The target was a DUF2195 family protein from Pseudomonas.

Target sequence: MLRTRLLVCLCLLSPLACSAEDIRLDNELADCAAVRLAPLAVQGNLATVEGDVELSKPIGDCACFSALARYTSSVEVEGVEQVLQQGLVNLKTGGKKTLVLASDPALIQGETTILTLSCAPPL

Starting nanobody, numbered sequentially along the chain: QVQLQESGGGLVQAGGSLRLSCTASGRGIEVLAMGWFRQAPGKEREFVATVRFKRGTTDYADSVKGRFTISRDNAKNTVYLQMNSLKPEDTAVYYCAALIRLYDLGGIVLPYWGQGTQVTVSS

All structures and binding effects described here came from computational prediction, and none was measured.

The first step made M34→F and V109→Y in the nanobody, and the predicted call was much worse. M34 in CDR1 had only grazed target F65, while V109 in CDR3 had packed against target D61. With two aromatic rings in their place, the complex could not be modelled convincingly. Crowding was a plausible cause, and the starting design remained the reference.

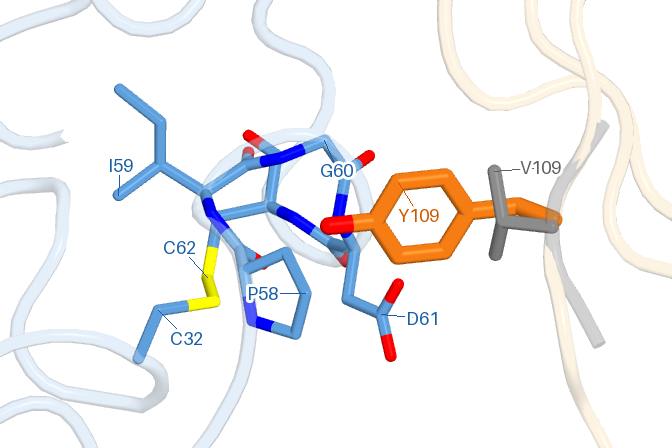
V109→Y laid onto the earlier pose near target G60, D61 and C62, with the old side chain gray, the new one orange and target residues blue. Dashes in these pictures mark polar contacts in a single prediction; the description keeps to bonds found in a majority of the models.

Judged against the reference, F53→L with R101→I was predicted to diminish binding greatly. F53 in CDR2 had no consistent contact, but R101 in CDR3 had hydrogen-bonded to the backbone of target D61. An isoleucine side chain cannot donate such a bond, which may have been why no reliable pose emerged.

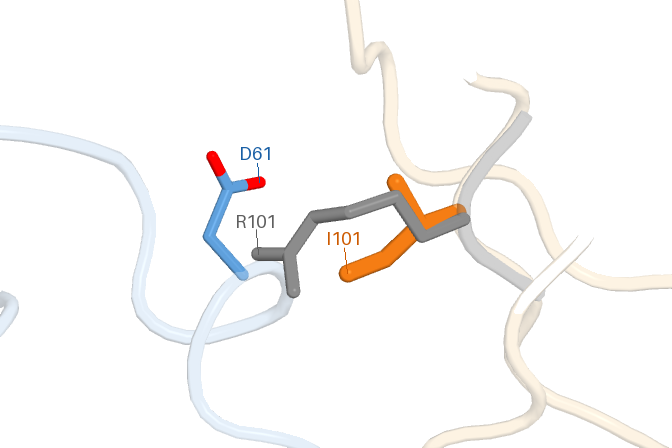
R101→I laid onto the earlier pose beside target D61.

After R55→K and I100→V, predicted affinity was essentially unchanged. R55 in CDR2 had brushed target E28, and the lysine made no lasting contact. Position 100 in CDR3 had no steady contact with either side chain. These conservative edits had little to disturb, and neither was kept.

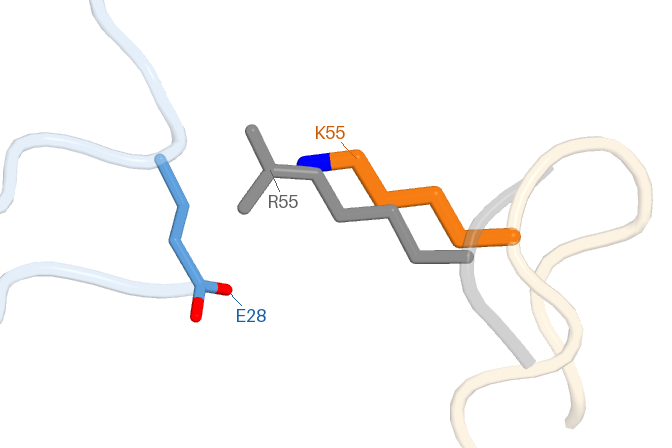
R55→K near target E28.

The next step paired D59→F with L99→V, and modelled affinity worsened sharply. D59 in CDR2 had formed a salt bridge with target R70 and packed on P121. L99 in CDR3 had lain against target A63, C64 and F65. One edit removed a charge partner and the other shortened a packing side chain, so either could have accounted for the lack of a credible pose.

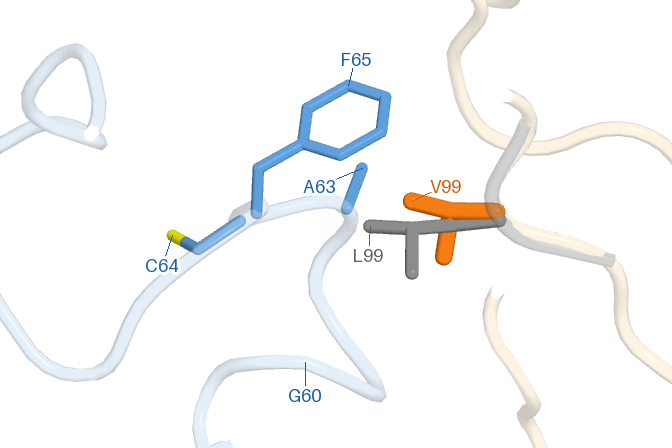
L99→V laid onto the earlier pose by target A63, C64 and F65.

The variant carrying A97→P and L99→P lost much of its predicted strength against the reference. A97 had been at the edge of target F65, close to where L99 packed. Proline restricts the backbone and lacks an amide hydrogen, so two of them may have distorted the base of CDR3. The binding mode became uncertain.

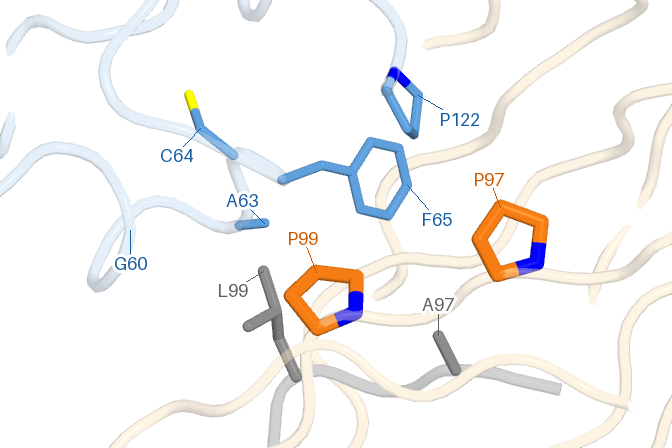
L99→P and A97→P near target A63, C64, F65 and P122.

For A33→W with D59→E, binding probably deteriorated severely in the model, which gave no dependable pose. A33 in CDR1 had packed on target A63 and F65, where a tryptophan would need far more room. Glutamate preserved the charge facing target R70 but moved it one methylene farther out. Whether that length mattered could not be separated from the tryptophan's effect.

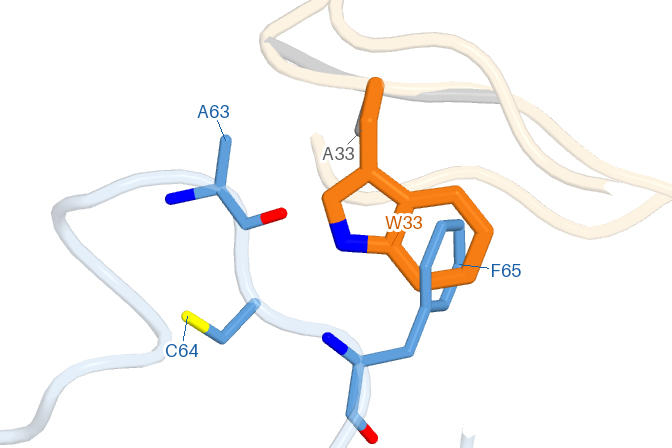
A33→W laid onto the earlier pose against target A63, C64 and F65.

With T57→S and R101→P, the predicted call was again much worse. T57 in CDR2 had made only a glancing contact with target E28, and serine was a mild change. Proline seemed the likelier cause of the unsettled pose, since it removed the arginine that bonded to target D61 and constrained CDR3 as well.

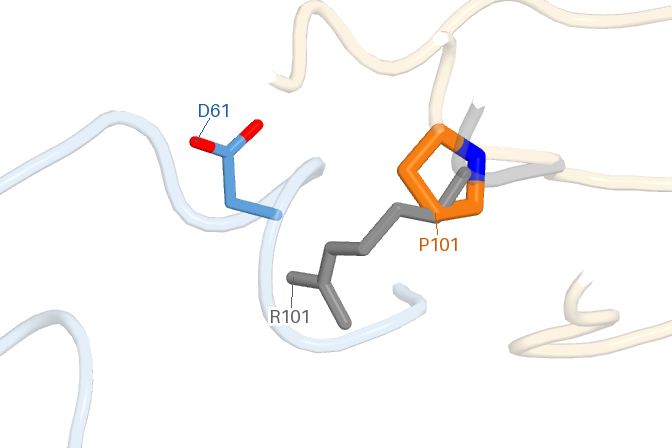
R101→P beside target D61.

Compared with the reference, G28→N with P111→E was predicted to improve binding. Nanobody position 28 in CDR1 made no steady contact before or after. In CDR3, E111 just reached target F65, which the proline had not done, and T50 in CDR2 gained packing on target P122. These small gains did not clearly explain the result, although a change in loop conformation could have contributed. Both edits went into the new reference.

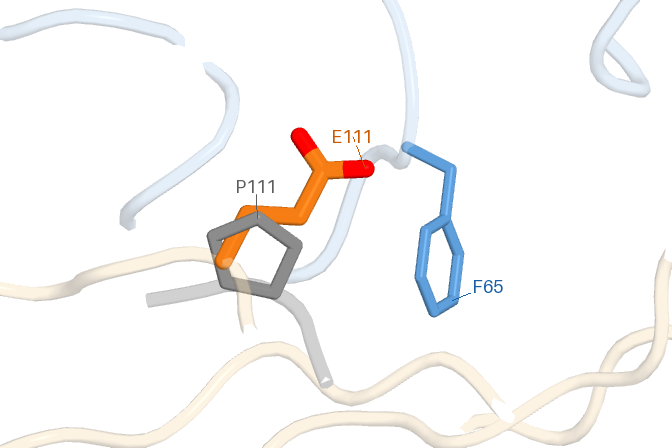
P111→E near target F65.

Following A33→I and A98→W, predicted affinity was greatly reduced. A33 had sat against target A63 and F65, and A98 in CDR3 had lightly touched F65. Both edits added bulk around the same target ring, and the absence of a trustworthy pose suggested that there was too little space for it.

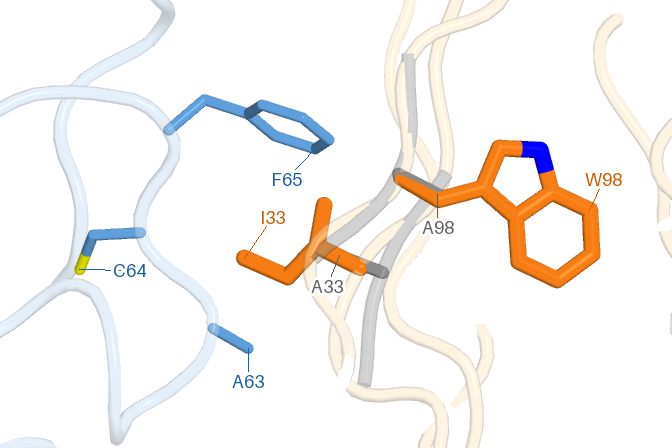
A33→I and A98→W laid onto the earlier pose around target A63, C64 and F65.

Next came R55→G and D59→K, and computed affinity worsened considerably. Glycine gave up only a marginal contact with target E28. Lysine, however, put a positive charge where the aspartate had paired with target R70. Trading attraction for repulsion was a reasonable explanation, though there was no reliable structure in which to check it.

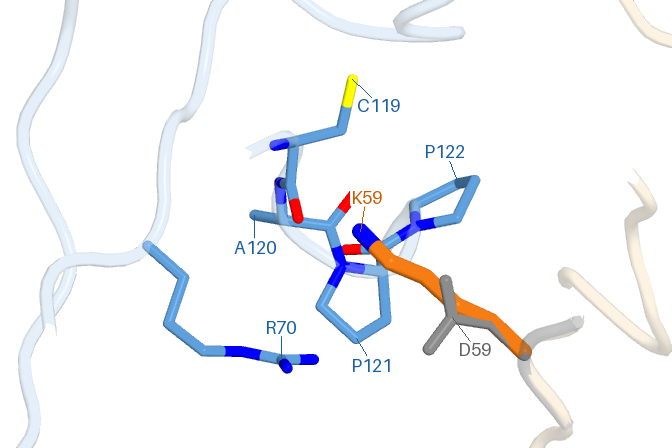
D59→K laid onto the earlier pose near target R70 and P121.

The modelled interaction of the A33→M and T50→V variant was far weaker than that of the reference. A33 had packed on target A63 and F65, and T50 on F65 and P122. Valine is about the size of threonine but lacks its hydroxyl, whereas methionine is much longer than alanine. The failure to find a convincing pose fitted a tight space at position 33, without clearing the valine.

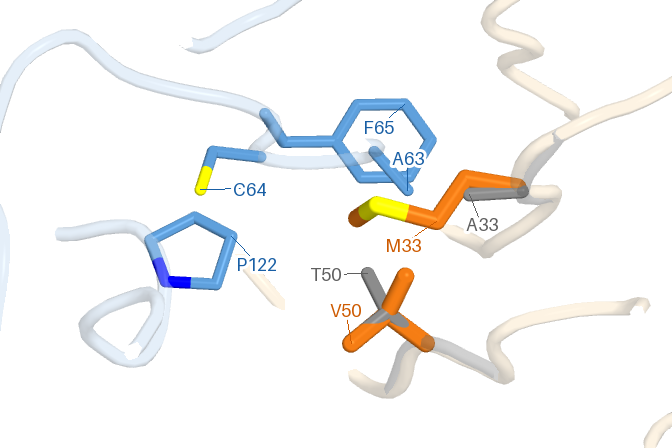
A33→M and T50→V laid onto the earlier pose by target A63, F65 and P122.

For R55→K combined with L99→K, predicted binding improved. K99 kept the leucine's packing on target A63 and F65 and added a hydrogen bond to the backbone of C64. Lysine can do both because its hydrocarbon stem ends in an amino group. K55 now formed a salt bridge with target E28, and R52 in CDR2 bonded to the backbone of target C62. Meanwhile, L32 in CDR1 lost packing on target D61, and T50 lost it on P122.

R55→K had made no difference in its earlier pairing, which pointed toward K99, but its new salt bridge meant that the credit could not be assigned cleanly. This variant became the reference.

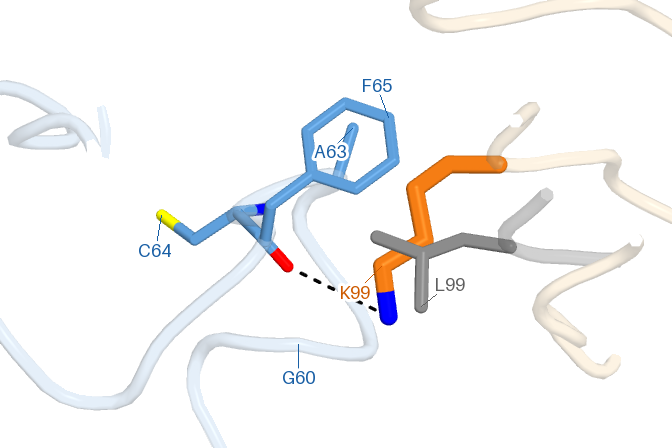
L99→K against target G60, A63, C64 and F65.

The predicted call on A98→T with K99→I was much worse. Isoleucine removed the amino group available to bond with target C64, and threonine enlarged a residue that had skimmed target F65. No credible pose remained. Leucine had been tolerated without that bond, so branching close to the backbone, which both new residues have, may also have mattered.

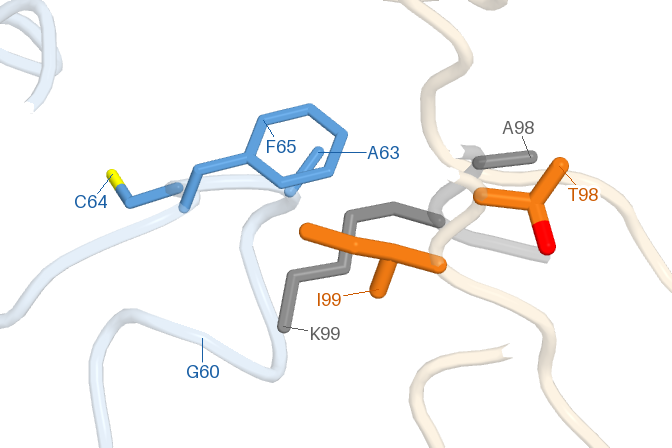
K99→I and A98→T near target A63, C64 and F65.

Set against the reference, M34→H with K55→R conferred improved binding in the prediction. H34 grazed target F65 much as the methionine had. The restored R55 formed salt bridges with both D26 and E28 of the target and packed on E28, whereas the lysine had paired with E28 alone. R52 lost its bond to target C62 and came close to the like charge of R70.

Arginine's broad guanidinium group suits a pair of carboxylates. Yet the same arginine had hardly reached E28 in the starting design, so its value presumably depended on the other edits. Both changes were carried into the reference.

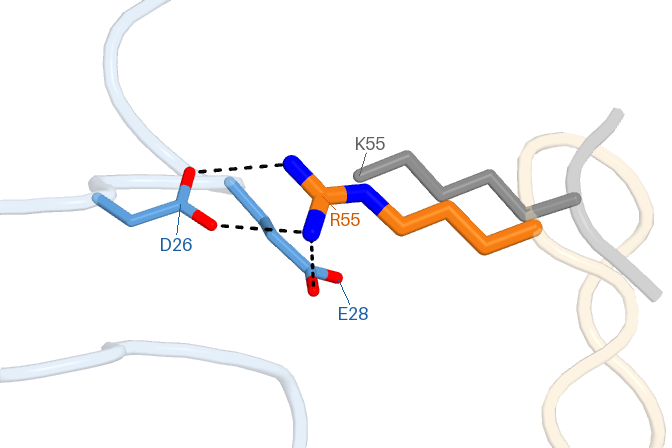
K55→R facing target D26 and E28.

After A33→E and D59→S, predicted affinity dropped steeply. Glutamate brought bulk and charge to where the alanine had packed on target F65, and serine could not keep the salt bridge to target R70. Either could have explained why the pose became unreliable, and the reference stood.

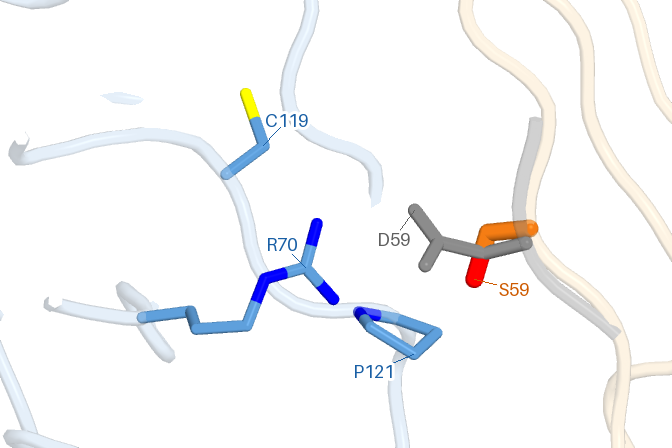
D59→S laid onto the earlier pose near target R70, C119 and P121.

The best design overall was the one produced by M34→H and K55→R. It differed from the start by G28→N, M34→H, L99→K and P111→E, with position 55 back at arginine. Its predicted binding was far better than the starting design's, although the modelled interface was only moderately confident.

Final sequence: QVQLQESGGGLVQAGGSLRLSCTASGRNIEVLAHGWFRQAPGKEREFVATVRFKRGTTDYADSVKGRFTISRDNAKNTVYLQMNSLKPEDTAVYYCAAKIRLYDLGGIVLEYWGQGTQVTVSS

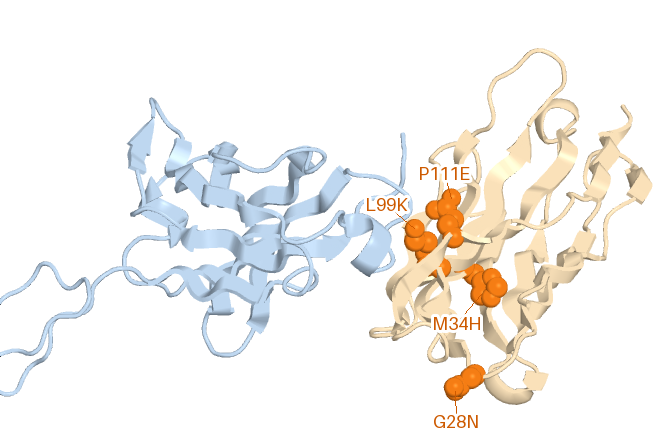
The whole final complex, with the target pale blue, the nanobody pale orange and the side chains that differ from the start as orange spheres.

The predictions favored a binder that closely surrounded the target loop bearing F65. Nanobody A33, F37, T50, A97, K99 and E111 all packed on that residue, while framework F37 and F47 covered target P122, and F47 also covered P121. Position 99 did best with a long, unbranched hydrogen-bond donor, which in the final model reached the backbones of target G60 and C64. On the charged side, the models favored aspartate at 59 opposite target R70 and arginine at 55 opposite target D26 and E28.

The changes to avoid appeared to be anything larger than alanine at 33 or 98, replacement of D59, valine, isoleucine or proline at 99, and new prolines in CDR3. Both variants that replaced R101 also fared badly, although its bond to target D61 was absent from the final model. Because every step combined two edits, these preferences were inferences from recurring patterns, strongest at positions 33 and 59.